User: The target is a Cache domain-containing protein from Lachnospiraceae.

Target sequence, possibly one domain of the protein: MDHNEEQQDEVVEHLKEIKEQGAFEKIGVVDLTGRSLDDTGKTEKIQDTEFLNSMYHNQNYVSNVQDISDTMMIAVPITRNGQVTGAIWGYYSISRI

Starting minibinder sequence: MKLIYEYTDKNGEYTAKVYERDDGFYLGAVVKNNGEVRGTFTTKSRYEAIAYAALKLYAEELQ

Predicted structure:
Amino acid sequence: MDHNEEQQDEVVEHLKEIKEQGAFEKIGVVDLTGRSLDDTGKTEKIQDTEFLNSMYHNQNYVSNVQDISDTMMIAVPITRNGQVTGAIWGYYSISRI
Amino acid sequence: MKLIYEYTDKNGEYTAKVYERDDGFYLGAVVKNNGEVRGTFTTKSRYEAIAYAALKLYAEELQ
């Protein structure tokens, strides 16, 4: 398990790189229990059941972000040997033109 | 189809690609350096396809 402070810092640095490459406003990883780590190092519990259910079925998830105009959220499952172990999620804006 | 986004990770193992189709849809994909397609996603949103390809590339790196 990658829960120690040194491994979290490495994950956060990788998230920042992908954030820039994909032009995300915010990006993070989450495990199957809903525990999430974002690109600023903040942790939180995700309770969005549609999101978590999509992960369990190895499906991408796309949704509007409540209270943020013109921002969408997308999540992609992380699999190992065909089994979902978590997901990567990101917020992106559709109004940056 | 027109390639509109391409990014290869620093190790050269995975490449994220997005294509604009003639019908106005976008195809996001991640390909491994052996030619294997790791995932695809089709959508009408350019930004969604790019977001998918970038996230999927990172998902493959974490496996």

Advisor: All structures here are computed, so every effect on binding is a prediction rather than a measurement.

User: The first round changes the binder's L to W at position 55, in its helix. What happens?

Advisor: This replacement is predicted to diminish binding sharply. The leucine nestles among the target's F24, I27, I74, V76, I88 and W89, a hydrophobic pocket, whereas the tryptophan version cannot be placed reliably. The double ring is probably too large for the space. The starting design remains the current lead.

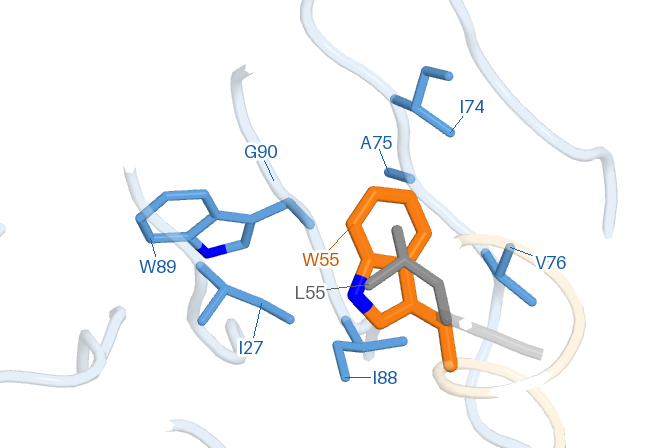
L to W at position 55, with the old side chain in gray, the new one in orange, and target residues including I27, I74, V76 and W89 in blue. Only one of the repeated predictions is pictured each time, with dashes for its possible hydrogen bonds; the text counts only contacts that most of the models share.

User: What about A to L at position 51, one helical turn earlier?

Advisor: It comes out behind in the prediction. Alanine rests against the target's F24 and Y92, and leucine keeps both while reaching I74. However, binder E48 loses target Y92, and binder L62 loses target I88. The added bulk may shift the helix enough to loosen contacts along its length.

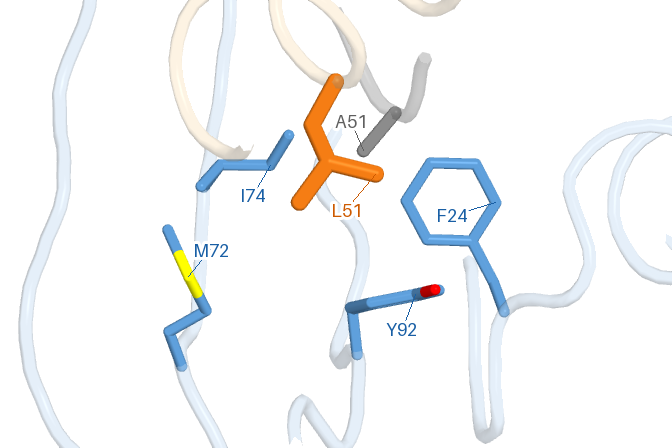
A to L at position 51, beside target F24, M72, I74 and Y92.

User: How does L to V at position 55 fare?

Advisor: The modelled interaction gets weaker. Where leucine has a defined seat in the target's hydrophobic pocket, valine leaves the binding arrangement uncertain. It is also nonpolar, but it is shorter and branches next to the backbone, so it may fill the pocket poorly and suit the helix less well.

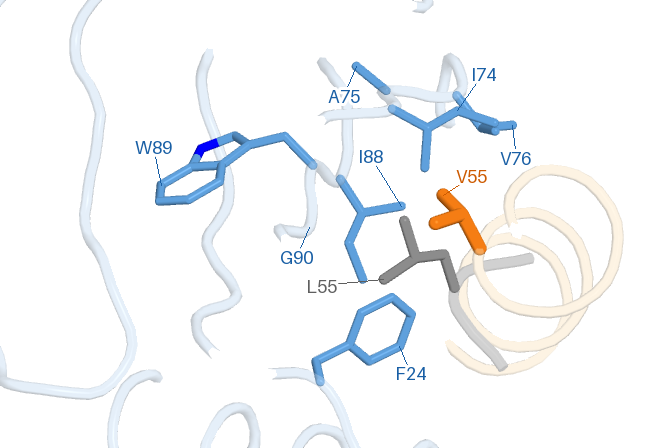
L to V at position 55, among target F24, I74, V76 and I88.

User: And Q to W at position 63, the binder's C-terminal residue?

Advisor: Predicted binding is essentially unchanged. Glutamine lies against target T79, while tryptophan leans on R80 instead. Binder Y7 gains a hydrogen bond to target Q21, but binder K10 loses its salt bridge to target E17, and binder L62 loses target I88. These shifts may cancel out, and the replacement is not kept.

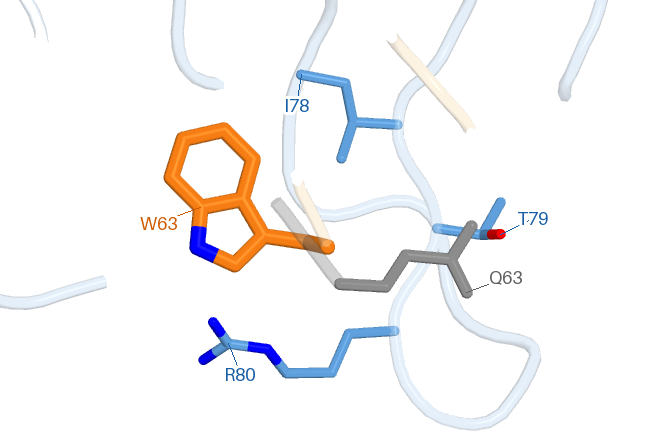
Q to W at position 63, near target I78, T79 and R80.

User: The next round has Y to N at position 47, near the start of the helix. What does that do?

Advisor: It is predicted to boost binding, and this design becomes the current lead. Asparagine preserves the tyrosine's contacts with target Y92 and I97 and adds a hydrogen bond to the backbone of target I94. A small amide is well suited to pairing with exposed backbone groups, which plausibly outweighs the lost contact between binder E48 and target Y92.

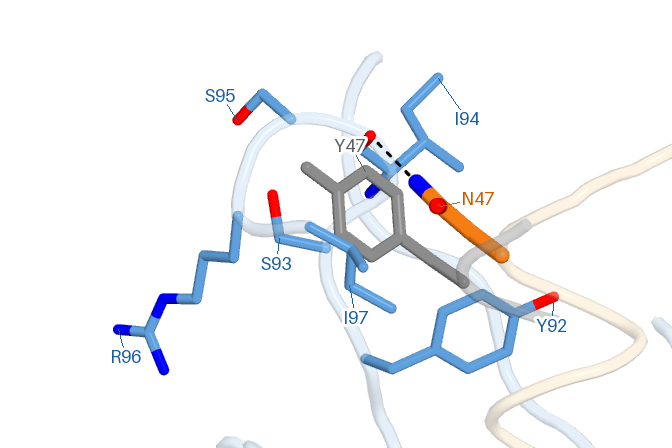
Y to N at position 47, alongside target Y92 through I97.

User: With N47 carried forward, what follows from L to Q at position 55?

Advisor: This is predicted to destabilize the complex severely. Leucine's fit against target F24, I74, V76 and their neighbors gives way to a model with no dependable placement. Glutamine is roughly similar in size, but burying its polar amide among hydrophobic side chains is likely to be costly.

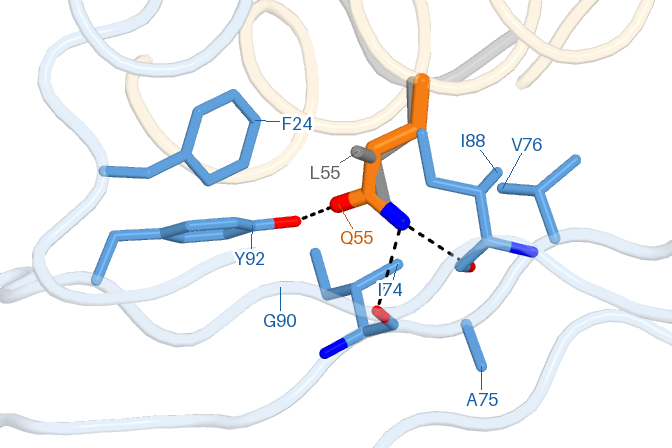
L to Q at position 55, with target F24, I74, V76 and I88.

User: What about L to M at position 55?

Advisor: It comes out far behind in the prediction. Methionine retains most of leucine's pocket partners but misses target I27. Elsewhere, binder N47, Y52 and A54 lose target I97, N60 and F24, respectively, although binder E48 gains target Y92 and binder A59 gains target I78. Hydrophobicity alone seems insufficient here, and leucine's branched tip may be what matches the pocket.

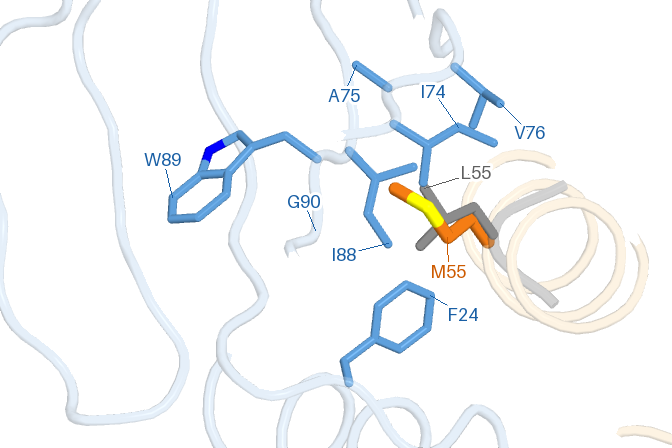
L to M at position 55, surrounded by target F24, I74, V76, I88 and W89.

User: How does Y to F at position 52, also in the helix, turn out?

Advisor: The modelled interaction gets weaker. Phenylalanine keeps the tyrosine's contacts with target N60 and V76 and adds Y61 and I74. Yet the hydrogen bonds from binder N47 to the target's I94 backbone and from the binder's L62 backbone to target R80 disappear, as does binder E48's contact with target V62. Removing the hydroxyl may let the ring settle differently, at the expense of both ends of the helix.

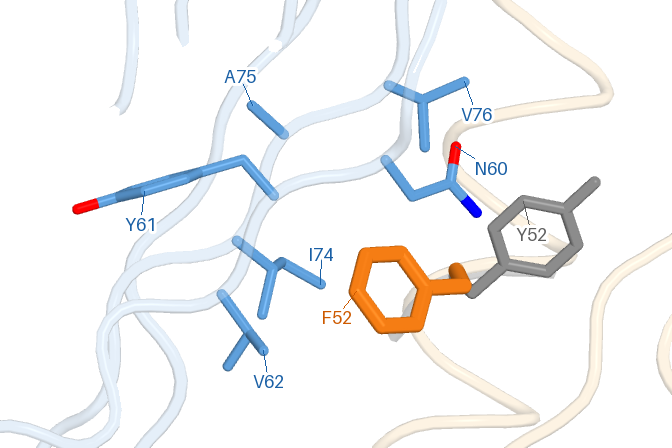
Y to F at position 52, near target N60, Y61, I74 and V76.

User: And E to H at position 61, toward the helix's end?

Advisor: This replacement is predicted to diminish binding. Glutamate forms a hydrogen bond with target H14, whereas histidine only grazes that residue. Binder N47 also loses its bond to the target's I94 backbone and its contact with I97. A flexible carboxylate probably makes a better partner for the target's histidine than a second ring does.

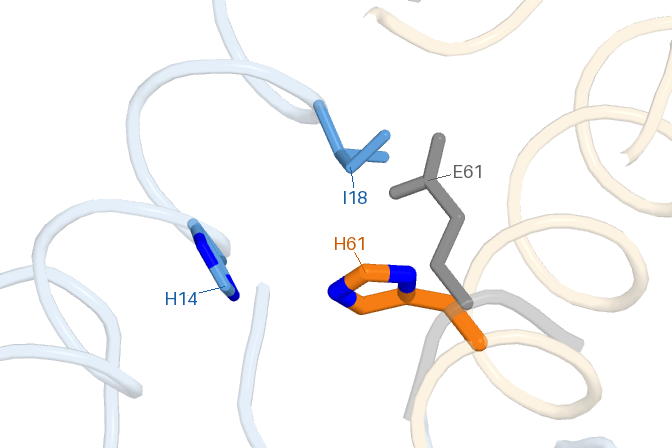
E to H at position 61, beside target H14 and I18.

User: What comes of K to R at position 10, in a binder loop?

Advisor: It is predicted to stabilize the complex greatly, so R10 joins N47 in the current lead. Arginine maintains lysine's salt bridge with target E17 and also lies against H14, as its broad, flat charged group readily allows. Binder Y5 gains contact with target Q21, and binder N47 adds hydrogen bonds to the backbone of target S93 and R96 while losing I97. Binder Q63 lets go of target T79. With so much changing far from the loop, the gain may not come from arginine's own contacts.

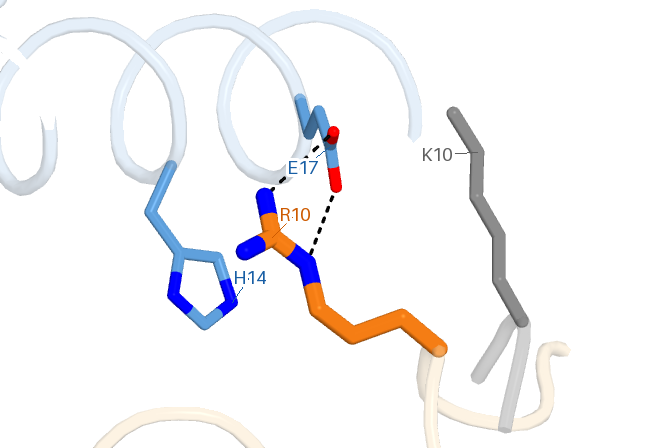
K to R at position 10, with target H14 and E17.

User: On that design, what is the effect of N to E at position 47?

Advisor: The modelled interaction gets much weaker. Glutamate touches target Y92, S93 and I94, but asparagine's hydrogen bonds to the backbone of S93, I94 and R96 are gone. An amide can both donate and accept hydrogen bonds, while the longer, charged glutamate can only accept them, which probably makes it a poor match for this stretch.

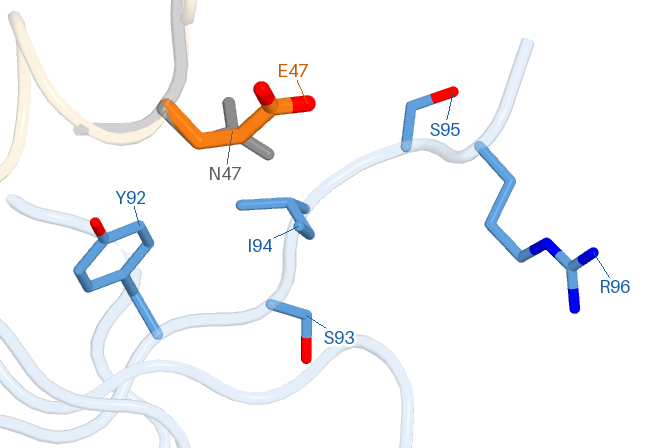
N to E at position 47, alongside target Y92 through R96.

User: How about L to Q at position 62, at the end of the helix?

Advisor: It comes out ahead in the prediction, and Q62 enters the current lead. Leucine contacts target I78 and I88. Glutamine keeps I78, gives up I88 and bonds to target R80 through its own backbone, as leucine does in the starting design. Binder K56 also gains target V76, and binder Y58 gains target V29 and I78. A polar residue at this edge may help the neighboring helix seat more closely.

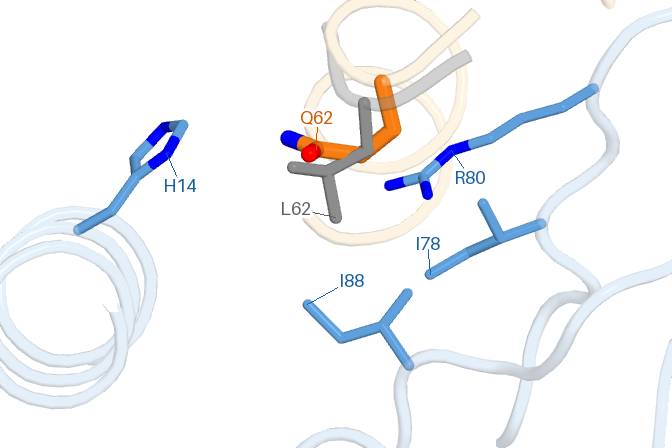
L to Q at position 62, near target H14, I78, R80 and I88.

User: The next round is A to R at position 59, within the helix. What is the result?

Advisor: It is predicted to diminish binding substantially. Alanine tucks against target I78, while arginine meets V76 instead. Binder Y52 and L55 pick up target I74 and A75, respectively, but binder E48 and A54 lose target V62 and F24. A long, charged side chain probably fits badly on this hydrophobic surface and nudges the helix aside.

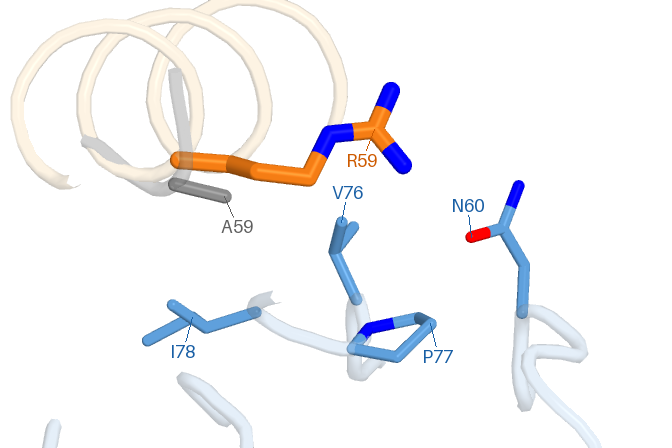
A to R at position 59, beside target N60, V76, P77 and I78.

User: What does R to K at position 10 do now?

Advisor: The prediction stays about level, and the current lead keeps R10. Lysine holds no consistent contact with the target, so the salt bridge to target E17 goes, along with binder Y7's hydrogen bond to that residue. The contacts do not explain why this costs so little. Given the large earlier gain, arginine's advantage may depend on the rest of the design, which now includes Q62.

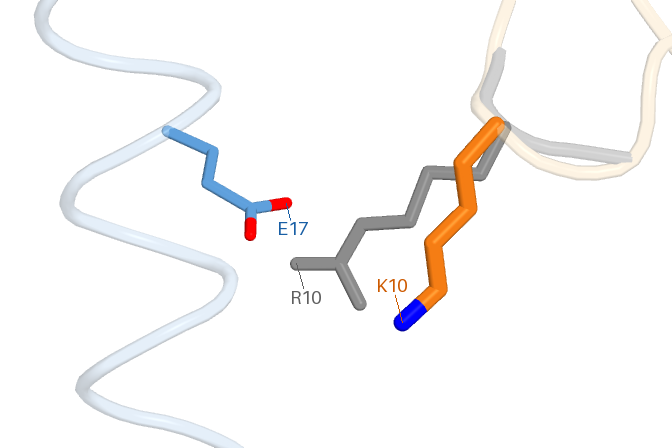
R to K at position 10, with target E17.

User: And Y to E at position 58, in the helix?

Advisor: This is predicted to destabilize the complex. Tyrosine spreads across target H14, L15, I18, V29, I78 and I88. Glutamate gains a hydrogen bond to H14 and still meets I18 and I88, but loses the others. Binder Y5, Y7 and K56 also shed interactions. The new bond apparently cannot make up for removing a ring from a mostly hydrophobic patch.

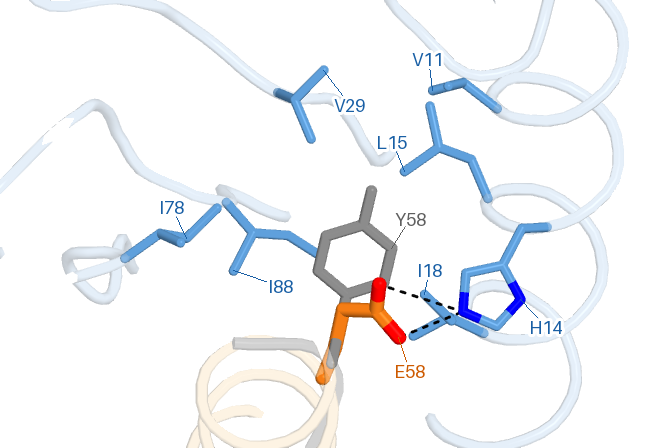
Y to E at position 58, among target H14, L15, I18, V29, I78 and I88.

User: What happens with F to M at position 41, in the binder's fourth strand?

Advisor: The modelled interaction hardly changes, so F41 stays. Phenylalanine only brushes target N60 and V62, and methionine is similarly peripheral, near N60 and I74. Binder Q63 loses a hydrogen bond to target T79, with little apparent effect. Neither side chain at position 41 seems to contribute much.

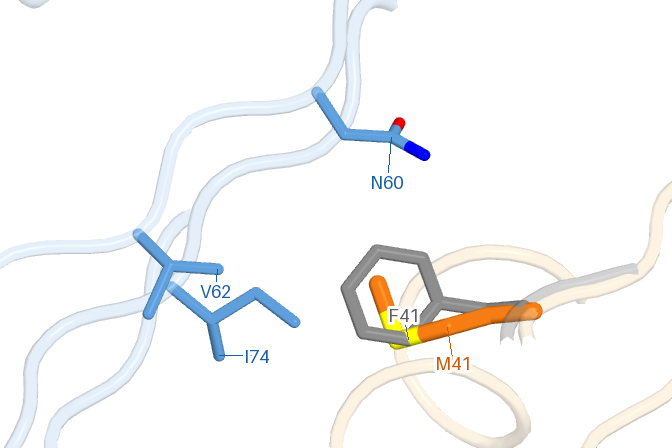
F to M at position 41, near target N60, V62 and I74.

User: How does A to V at position 51 compare with the current lead?

Advisor: It falls far behind in the prediction. Like leucine earlier, valine adds target I74 to alanine's contacts with F24 and Y92. Binder E48 gains a hydrogen bond to target Y92, but binder N47 loses both Y92 and its bond to the target's I94 backbone, and binder Y7 loses its bond to target E17. Both replacements suggest a tight spot where extra bulk disturbs other contacts.

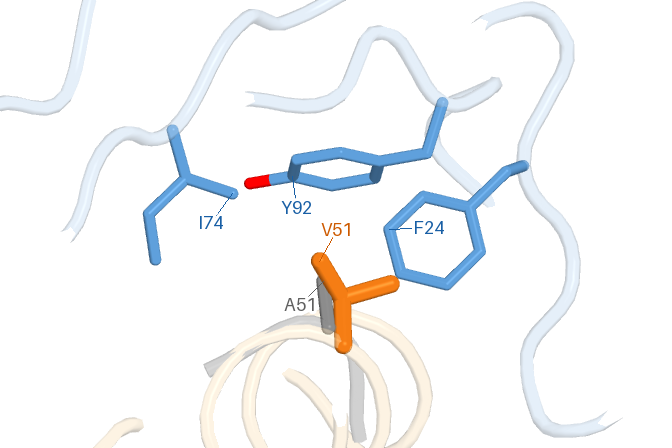
A to V at position 51, beside target F24, I74 and Y92.

User: What about E to A at position 48, early in the helix?

Advisor: Predicted binding is about the same, and the current lead retains E48. Glutamate lies against target V62 and Y92, while alanine reaches only Y92. Neither the negative charge nor the contact with V62 appears to matter much in this design.

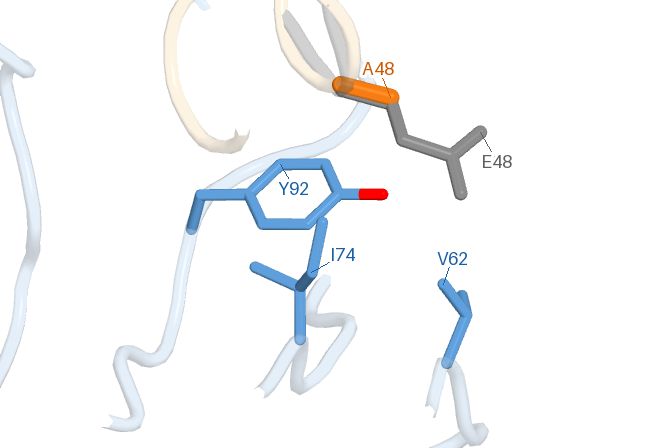
E to A at position 48, with target V62, I74 and Y92.

User: And N to Y at position 47?

Advisor: The modelled interaction gets weaker, so N47 stays. Tyrosine touches target Y92, I94, R96 and I97 and keeps a hydrogen bond to the R96 backbone, but lacks asparagine's bonds to S93 and I94. In line with the other rounds at this position, backbone pairing seems more valuable than a broad contact surface.

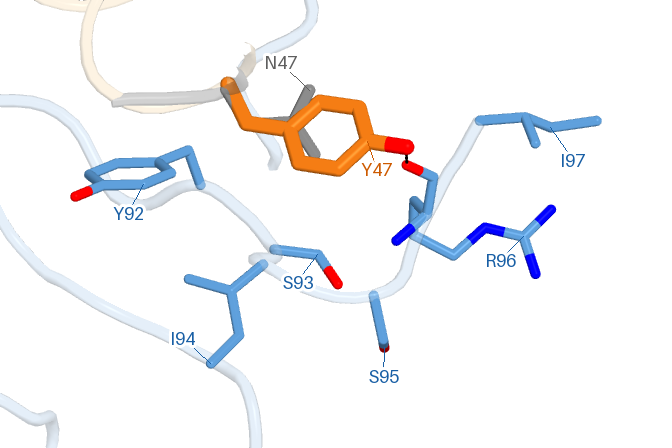
N to Y at position 47, alongside target Y92 through I97.

User: Which design is best overall?

Advisor: It combines K to R at position 10, Y to N at position 47 and L to Q at position 62. It comes out far ahead of the starting design in the prediction, and its interface is modelled with confidence.

Final sequence: MKLIYEYTDRNGEYTAKVYERDDGFYLGAVVKNNGEVRGTFTTKSRNEAIAYAALKLYAEEQQ

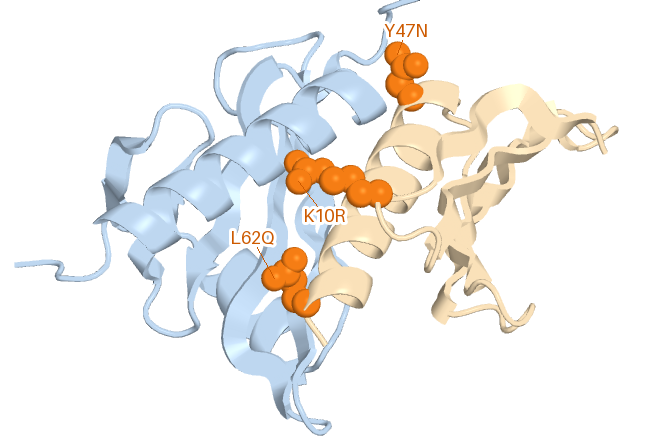
The whole final complex, with the target in pale blue, the binder in pale orange and the side chains that differ from the start as orange spheres.

User: What does this target want from a binder?

Advisor: The predictions favor a helix with a closely fitted hydrophobic center and polar ends. At the center, binder L55 fills the pocket formed by target F24, I27, I74, V76, I88 and W89, where tryptophan, valine, glutamine and methionine all fall behind. Binder Y58 supplies an aromatic ring for the patch around target L15, I18 and I88, and tyrosine is preferred to phenylalanine at position 52. Binder positions 51 and 59 do best as alanine among the residues tried.

Toward the ends, the predictions favor binder N47 for hydrogen bonds to the target backbone at S93, I94 and R96, binder E61 for pairing with target H14, and binder Q62 beside target I78 and R80. Binder R10 forms a salt bridge with target E17, though its edge over lysine is not consistent. Binder positions 41, 48 and 63 each tolerate the one replacement tried.

The predictions argue against adding bulk where the helix lies close to the target, placing polar or charged groups on the central hydrophobic surface, and trading hydrogen bonds to the target's backbone for extra side-chain contact.